# Fitting a minibinder to the helices of ABI gene family member 3-like

The surface this binder covers on ABI gene family member 3-like, a protein from Euteleostomi, is a long helical stretch of leucines, valines, alanines and threonines, with a few charged side chains among them. A 92-residue minibinder lies along it, using mainly its first and third helices. All structures here are computer predictions, and effects on binding are judged from those models rather than measured.

Target sequence: MAELQQLQEFEIPTGREALLGNHRALLRVADYCEDNYAKATDKRKALEETMAFTTQALASVAYQVGNLAGHTLRMLDLQGAALRQVEARVSTLGQVRGWEGVLC

Starting binder: SSDDDDSKDFWEFAKKVAKVIAQIIIKLISKSPNLSKKTKAKLLQKAKKVEKKVDKLDDSDDDDFTKIKKFLQKIIELLEILMEALDKEIKQ

Structure prediction before any mutation:
């Protein structure tokens, strides 16, 4: 199935890489917050900047988590449907499979 | 002072996003057929515990920077739970 292959080979791996990027970004924001606040002359401005960075990172995380979870749930649905077709002994699908290639 | 409204808006957003992230992770784990019952229970407990701790961070006596640092650590924990769940679901 082209959709299942695209999910397994591209959408989910791409989403995992984006999530790893978000993980690194959150670590950088945490380090930035600690270092910037300790050195800041204007503590209030440093806090405002930190909240802005955190807001941007959180928005990205929420988007990427939702996207990855959606692709993963879709993949699981497609895998479940394929298994049920095999278990049904494919008498109905055997009519469709009459044209199957024998190149295996 | 003038930053009270900005801090309140930030925490309202931060808590809402963390709750959404946690609920998405919980849904994924709950619907994952390739995770063992023991693994599901462990990961669900972790995700719910992190969600609960996030709700309490704003109420602590910590300063705002400490609160934000602890909050980021909890979001990082949620991402790690998601990555573990996905790895175990796919590799089984």
């Amino acid at each position: 199935m082209a959709e299942l292959q695209q999910l397994q080979e591209f959408e989910i791996p791409t989403g995992r890489e984006a999530l790893l990027g978000n993980h690194r970004a959150l670590l950088r924001v945490a380090d930035y917050c600690e270092d910037n606040y300790a050195k800041a002359t204007d503590k209030r401005k440093a806090l405002e900047e930190t909240m802005a960075f955190t807001t941007q990172a959180l928005a990205s995380v929420a988007y990427q988590v939702g996207n990855l979870a959606g692709h993963t749930l879709r993949m699981l649905d497609l895998q479940g449907a394929a298994l049920r077709q095999v278990e049904a002994r494919v008498s109905t699908l055997g009519q469709v499979r009459g044209w199957e290639g024998v190149l295996c | 002072s003038s930053d009270d409204d900005d801090s309140k808006d930030f925490w309202e957003f931060a808590k809402k996003v963390a709750k959404v992230i946690a609920q998405i992770i919980i849904k994924l784990i709950s619907k994952s057929p390739n995770l063992s019952k023991k693994t599901k229970a462990k990961l669900l407990q972790k995700a719910k515990k992190v969600e609960k701790k996030v709700d309490k961070l704003d109420d602590s006596d910590d300063d705002d920077f400490t609160k934000i640092k602890k909050f980021l650590q909890k979001i990082i924990e949620l991402l790690e739970i998601l990555m573990e769940a996905l790895d175990k679901e796919i590799k089984q």

Each mutant is made from, and compared with, the baseline, meaning the best design so far. Numbered residues belong to the binder unless marked as the target's.

## Helix 1, its loop and the facing helix 3

Tyrosine in place of Phe10, with glutamine in place of Asp87, is expected to reduce affinity sharply. Phe10 rests against target Met51 and Thr54, whereas the more polar tyrosine meets Thr55 instead. Glutamine keeps a hydrogen bond to target Arg16 but gives up the charge pairing, and Asp3 loses its salt bridge to target Arg44. Either mutation could be responsible.

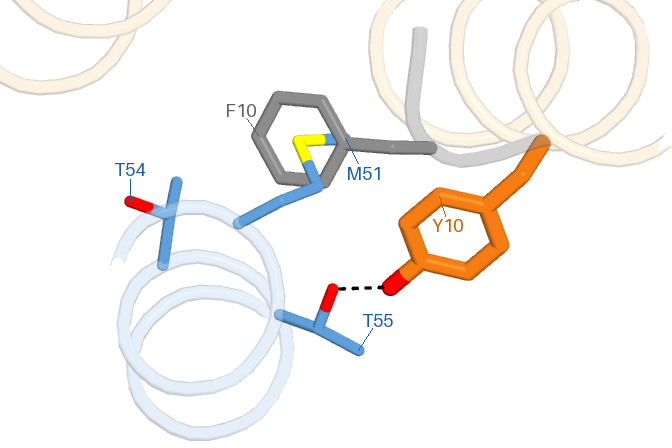
Tyrosine in place of Phe10 near target Met51, Thr54 and Thr55, with the old side chain gray, the new one orange and target residues blue. Here and below, any dashes link polar atoms that lie close in one sampled model; the description keeps to bonds found in a majority of the models.

With leucine in place of Phe10 and phenylalanine in place of Leu79, predicted affinity is much lower. Leu10 keeps target Met51 but trades Thr54 for Thr55. On helix 3, Phe79 adds target Leu26 and Gln64 to the leucine's partners, a reminder that touching more residues need not mean fitting better.

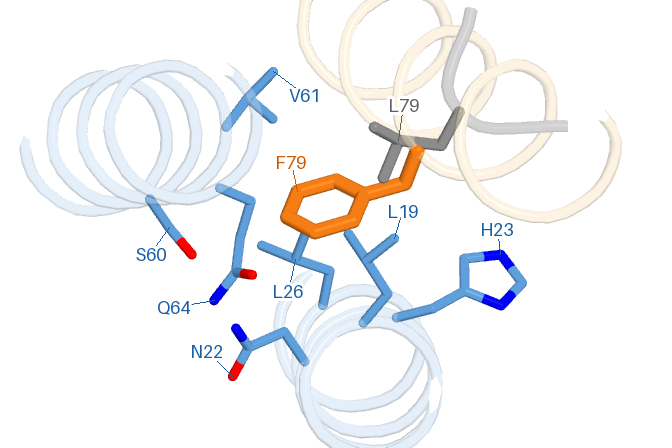
Phenylalanine in place of Leu79, among target Leu19, Asn22, His23, Leu26, Val61 and Gln64.

Alanine in place of Leu28 and leucine in place of Pro33 together bring a large drop in predicted affinity. Leu28 covers target Thr72 and Leu73, while the short alanine only grazes this region. Leu33 keeps target Leu76 and adds Gln79, but lacks proline's backbone rigidity. Lost hydrophobic bulk and a looser loop are both plausible causes.

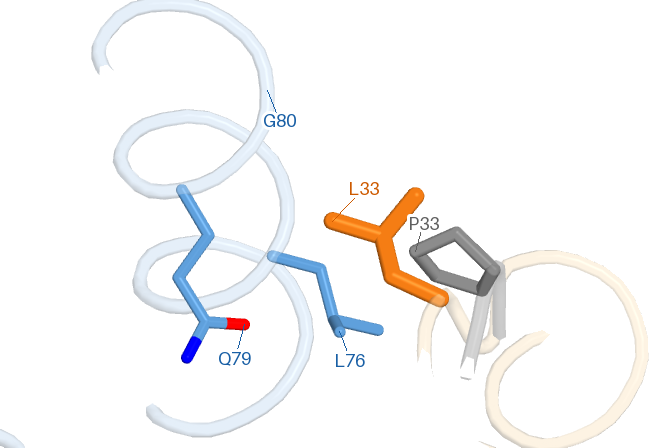
Leucine in place of Pro33, beside target Leu76, Gln79 and Gly80.

A mutant with valine in place of Phe10, tyrosine in place of Phe13 and lysine in place of Ala14 is expected to reduce affinity greatly. Neither Val10 nor Tyr13 holds a stable contact, where the phenylalanines span target Met51, Thr54, Thr55 and Leu58. Lys14 reaches target Leu58 and hydrogen-bonds to Thr55, apparently a poor substitute for two nonpolar rings.

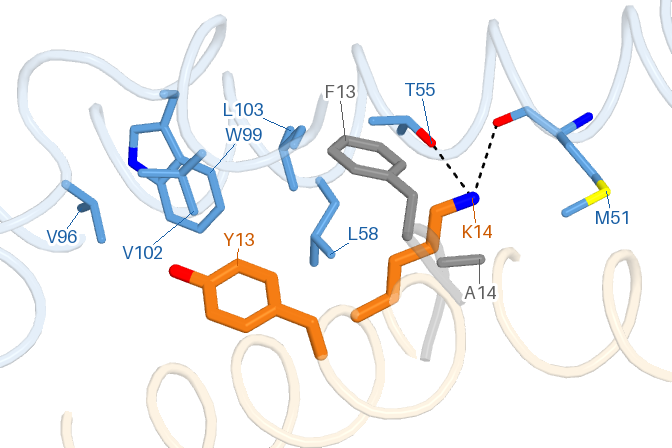
Lysine in place of Ala14 and tyrosine in place of Phe13, near target Met51, Thr55 and Leu58.

Leucine in place of Ile21, alanine in place of Lys27 and methionine in place of Leu86 leave predicted affinity about the same. Position 21 shifts from target Ala62 to Val61 while keeping Val65. Ala27 lets go of target Leu73, and Met86 retains target Arg16 and Leu68 but not Ile12 or Thr72. These contacts seem to have some leeway. The starting design remains the baseline.

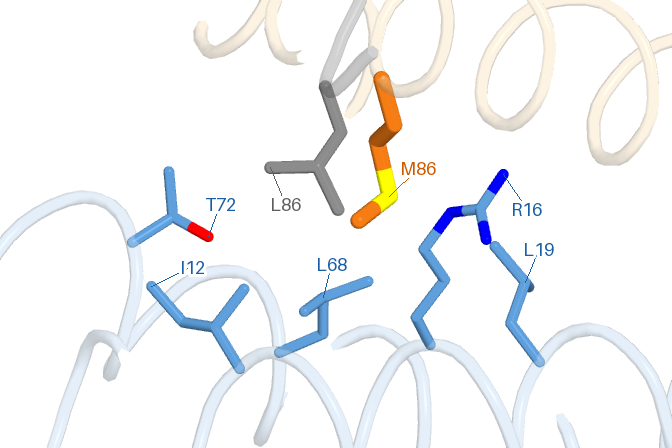
Methionine in place of Leu86, near target Ile12, Arg16, Leu68 and Thr72.

## Along helix 3

Methionine in place of Phe65, combined with leucine in place of both Ile76 and Ile90, is expected to enhance affinity. The flexible methionine keeps target Cys33, Tyr37 and Thr50 and adds Leu47. Leu76 adds target His23 to Leu26 and Leu27, and Leu90 settles against target Met75, which isoleucine only brushes. Better-matched hydrophobic shapes may explain the gain, though no single mutation can be credited. All three enter the baseline.

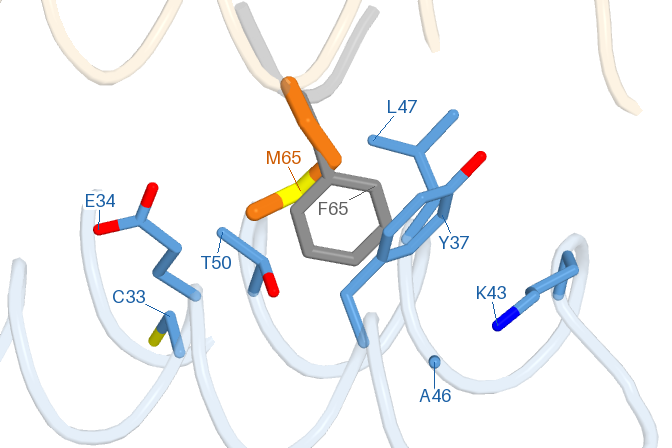
Methionine in place of Phe65, among target Cys33, Tyr37, Leu47 and Thr50.

Predicted affinity is lower with glutamate in place of Ile68 and leucine in place of Phe71. Glutamate hydrogen-bonds to target Thr54 but abandons isoleucine's contacts with Thr50 and Met51, while Leu71 loses the ring's hold on target Leu58. A charge is costly to shield from water, and the hydrogen bond may not repay that cost and the lost packing.

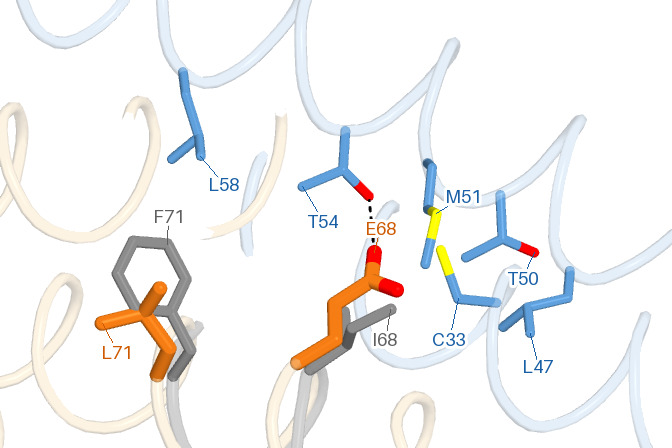
Glutamate in place of Ile68 and leucine in place of Phe71, near target Thr50, Met51, Thr54 and Leu58.

Proline in place of Ile75, alongside phenylalanine in place of Leu79, is expected to reduce affinity substantially. Pro75 keeps target Leu58 but loses Leu26, and proline can distort a helix. Phe79 exchanges target Val61 for Leu20, and Glu80 loses its hydrogen bond to target His23. Both mutations could be disturbing the middle of helix 3.

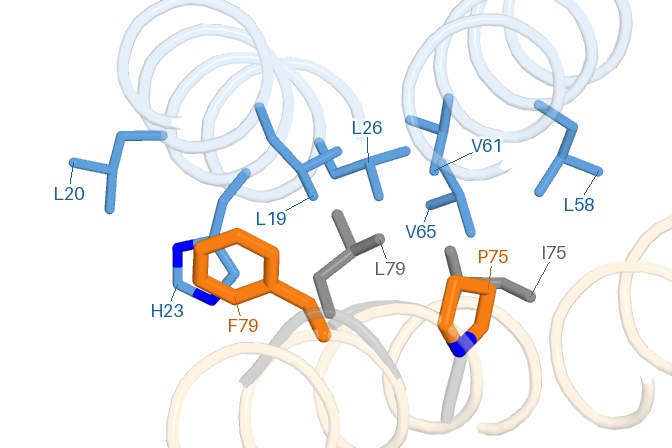
Phenylalanine in place of Leu79 and proline in place of Ile75, near target Leu19, His23, Leu26, Leu58 and Val61.

Predicted affinity hardly moves with isoleucine in place of Leu79, lysine in place of Glu80 and phenylalanine in place of Glu89. Ile79 preserves the contacts with target Leu19, His23 and Val61, suggesting that a leucine-sized side chain suits this site. Lys80 drops the hydrogen bond to target His23, while Phe89 spreads from target Leu76 onto Thr72 and Met75. Gains and losses may cancel, and the baseline stands.

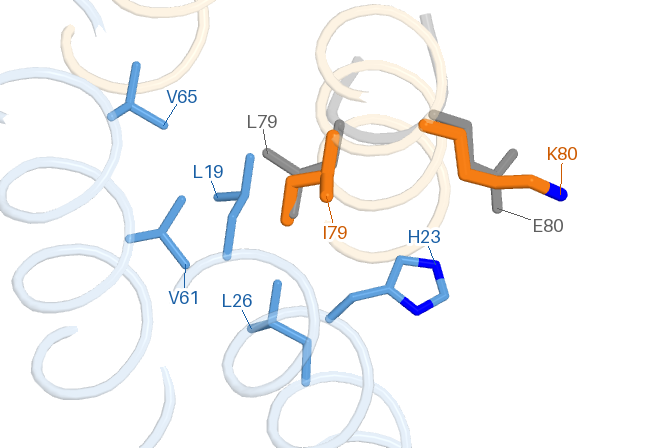
Isoleucine in place of Leu79 and lysine in place of Glu80, near target Leu19, His23 and Val61.

Methionine in place of Leu28 and proline in place of Leu76 are expected to leave affinity essentially unchanged, so neither is kept. Met28 holds target Thr72 but releases Leu73. Pro76 still meets target His23, Leu26 and Leu27, which may be why the model tolerates a residue usually unwelcome in a helix.

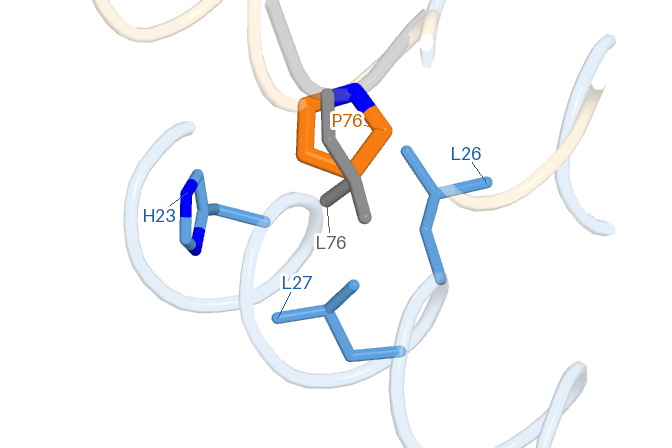
Proline in place of Leu76, against target His23, Leu26 and Leu27.

For isoleucine in place of Lys31, leucine in place of Met65 and alanine in place of Leu72, predicted affinity is far lower. Leu65 keeps all the methionine's partners, and position 31 moves from target Leu73 to Leu76. Ala72 touches target Val29 instead of Ala30, and so small a side chain may leave a gap, although its effect is not isolated.

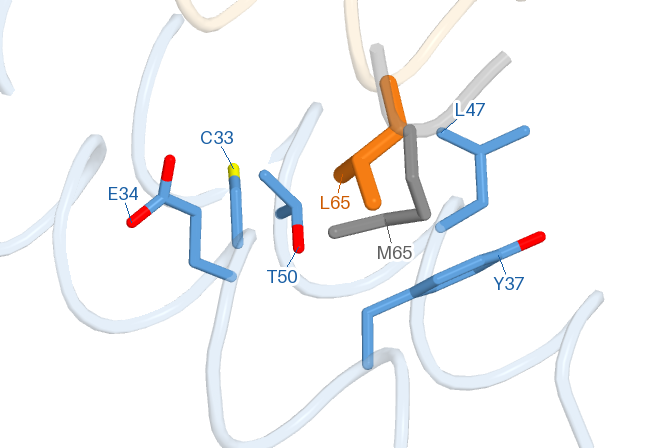
Leucine in place of Met65, among target Cys33, Tyr37, Leu47 and Thr50.

Histidine in place of Asp6, tyrosine in place of Lys69 and phenylalanine in place of Leu79 lower predicted affinity steeply. His6 removes a negative charge near target Glu48. Tyr69 swaps a salt bridge with target Glu34 for a hydrogen bond and adds contact with Ala30. Phe79 again loses target Val61, and Glu80 its bond to target His23. The ring at 79 is a recurring suspect, perhaps too bulky for the site.

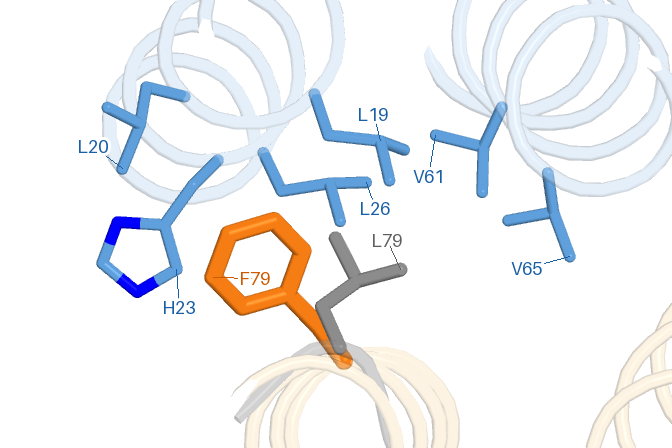
Phenylalanine in place of Leu79, near target Leu19, Leu20, His23 and Val61.

## The surface from target Leu58 to Leu76

Serine in place of Ile24, alanine in place of Ser32 and tyrosine in place of Asp87 make little difference to predicted affinity and are not retained. Ser24 gives up close packing with target Val65, while Phe13 gains target Ala59 and Val17 gains Leu58 and Ala62. Position 32 stays marginal. Tyr87 forfeits the salt bridge to target Arg16, which therefore looks dispensable here.

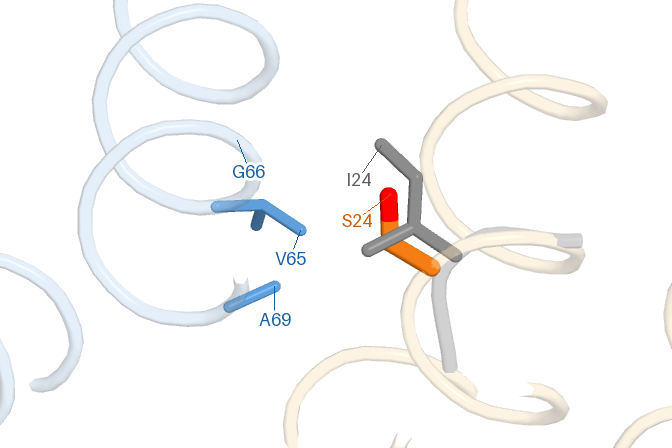
Serine in place of Ile24, facing target Val65, Gly66 and Ala69.

Methionine in place of Val17, tyrosine in place of Pro33 and histidine in place of Phe71 are expected to reduce affinity. Position 17 makes only glancing contact before and after. Tyr33 extends from target Leu76 across Gln79, Gly80 and Leu83, but the more polar His71 leaves target Leu58. As with leucine at 71, losing that contact may be the cost.

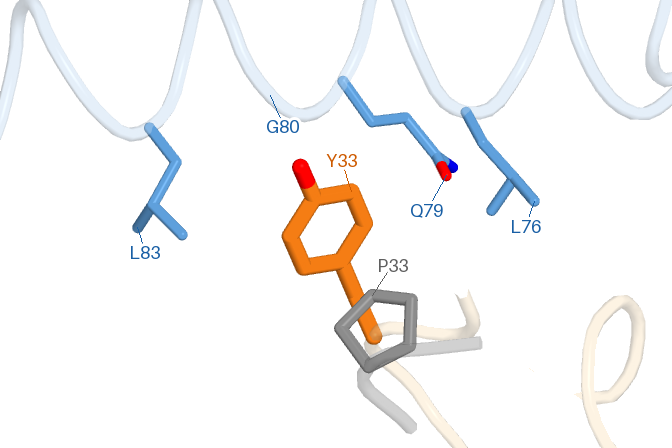
Tyrosine in place of Pro33, along target Leu76, Gln79, Gly80 and Leu83.

With leucine in place of Ile24 and arginine in place of Lys27, predicted affinity is comparable and the baseline holds. Leu24 merely skims target Val65, Gly66 and Ala69. Arginine lies against target Leu73 as lysine does, presumably through the nonpolar stem that both possess.

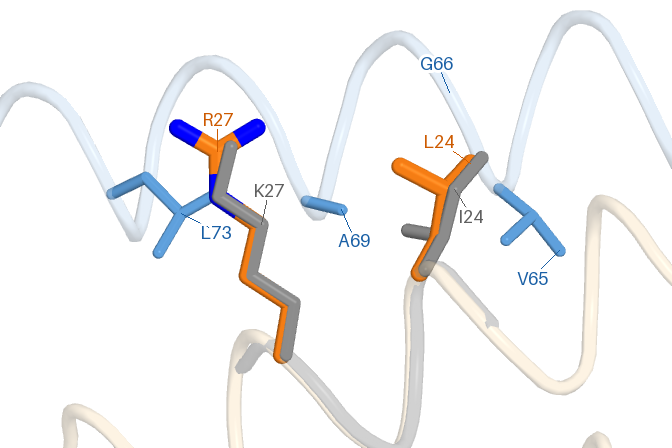
Leucine in place of Ile24 and arginine in place of Lys27, near target Val65, Ala69 and Leu73.

## The patch around target Ala30 and its partners on helix 1

Predicted affinity is higher with alanine in place of Ile24 and leucine in place of Lys69. Leu69 surrenders the salt bridge to target Glu34 but still lies against that residue and also covers Ala30. Ala24 scarcely reaches target Val65, and Leu28 leaves target Thr72 and Leu73, while Phe13 and Val17 gain the contacts seen with Ser24. A small residue at 24 may let helix 1 reseat, but the gain belongs to the pair, and both join the baseline.

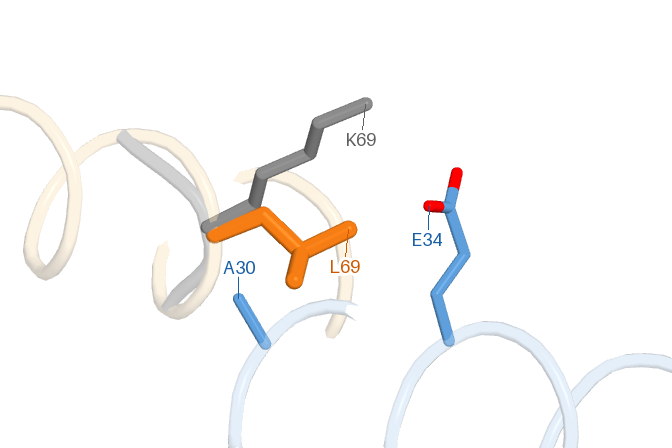
Leucine in place of Lys69, against target Ala30 and Glu34.

Histidine in place of Phe10, valine in place of Leu72 and leucine in place of Glu89 are expected to reduce affinity severely. His10 keeps target Met51 but loses Thr54, and the salt bridge from Asp3 to target Arg44 disappears, as in every mutant at position 10. Val72 moves from target Ala30 and Thr54 to Leu26, and Leu89 slips off target Leu76.

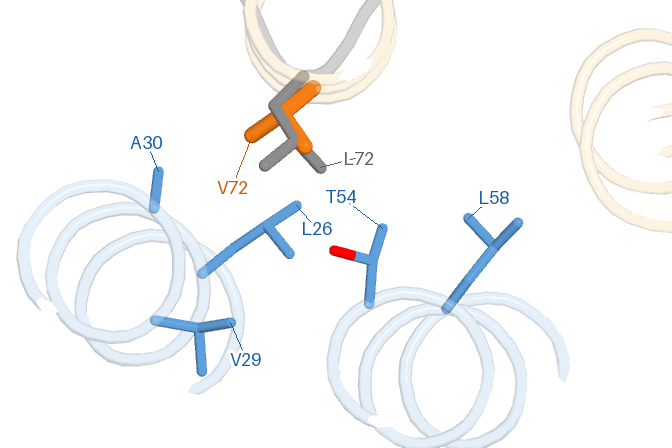
Valine in place of Leu72, near target Leu26, Ala30 and Thr54.

Histidine in place of Val20, glutamate in place of Pro33 and valine in place of Leu72 yield similar predicted affinity and are not adopted. His20 hydrogen-bonds to the backbone of target Ala62 and Gly66, in a region valine hardly reaches, while position 33 stays peripheral. Val72 meets target Leu26 and Ala30. Its tolerance here points toward the other mutations, especially His10, in the preceding mutant, unless His20 is compensating.

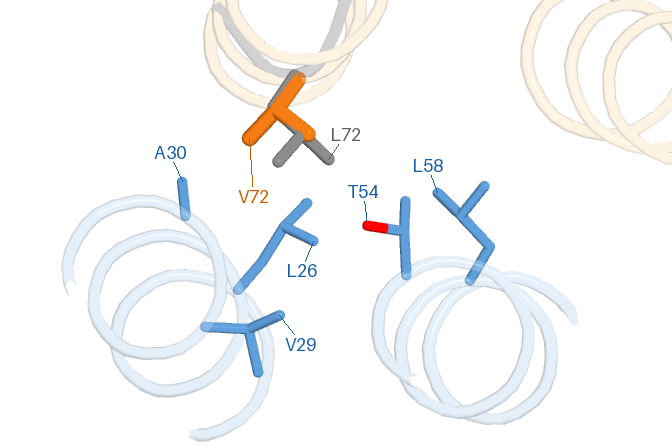
Valine in place of Leu72, among target Leu26, Val29, Ala30 and Thr54.

## What this target wants from a binder

The best design carries Ala24, Met65, Leu69, Leu76 and Leu90. Its interface is modelled with confidence, and its predicted affinity is higher than that of the starting binder.

Final binder: SSDDDDSKDFWEFAKKVAKVIAQAIIKLISKSPNLSKKTKAKLLQKAKKVEKKVDKLDDSDDDDMTKILKFLQKILELLEILMEALDKELKQ

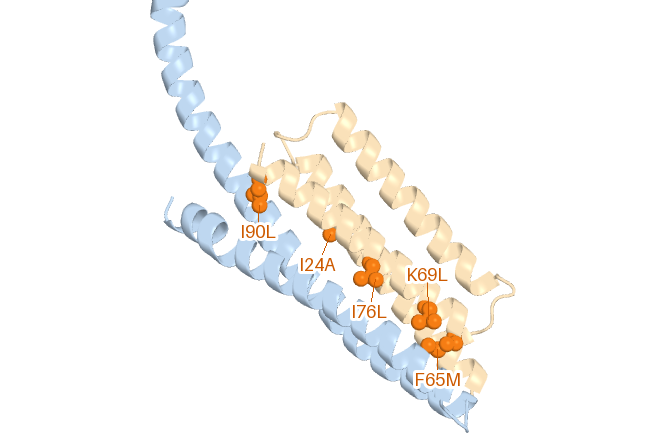
The final complex, with the target pale blue, the binder pale orange and side chains that differ from the start as orange spheres.

The predictions favor a long hydrophobic face with closely matched side chains, although every mutation was assessed in combination. Phenylalanines at 10, 13 and 71 appear to anchor the binder on target Met51, Thr54, Thr55 and Leu58. Along helix 3, the models favor methionine at 65, nonpolar residues at 68, 72 and 75, leucine at 69, 76 and 90, and leucine or isoleucine at 79. Position 24 can be small, and the polar links from 69, 80 and 87 appear negotiable.

The predictions argue against replacing the anchoring phenylalanines, placing phenylalanine at 79, or trading hydrophobic packing for an isolated hydrogen bond. They also suggest caution with proline at 75 and with alanine at 28 or 72.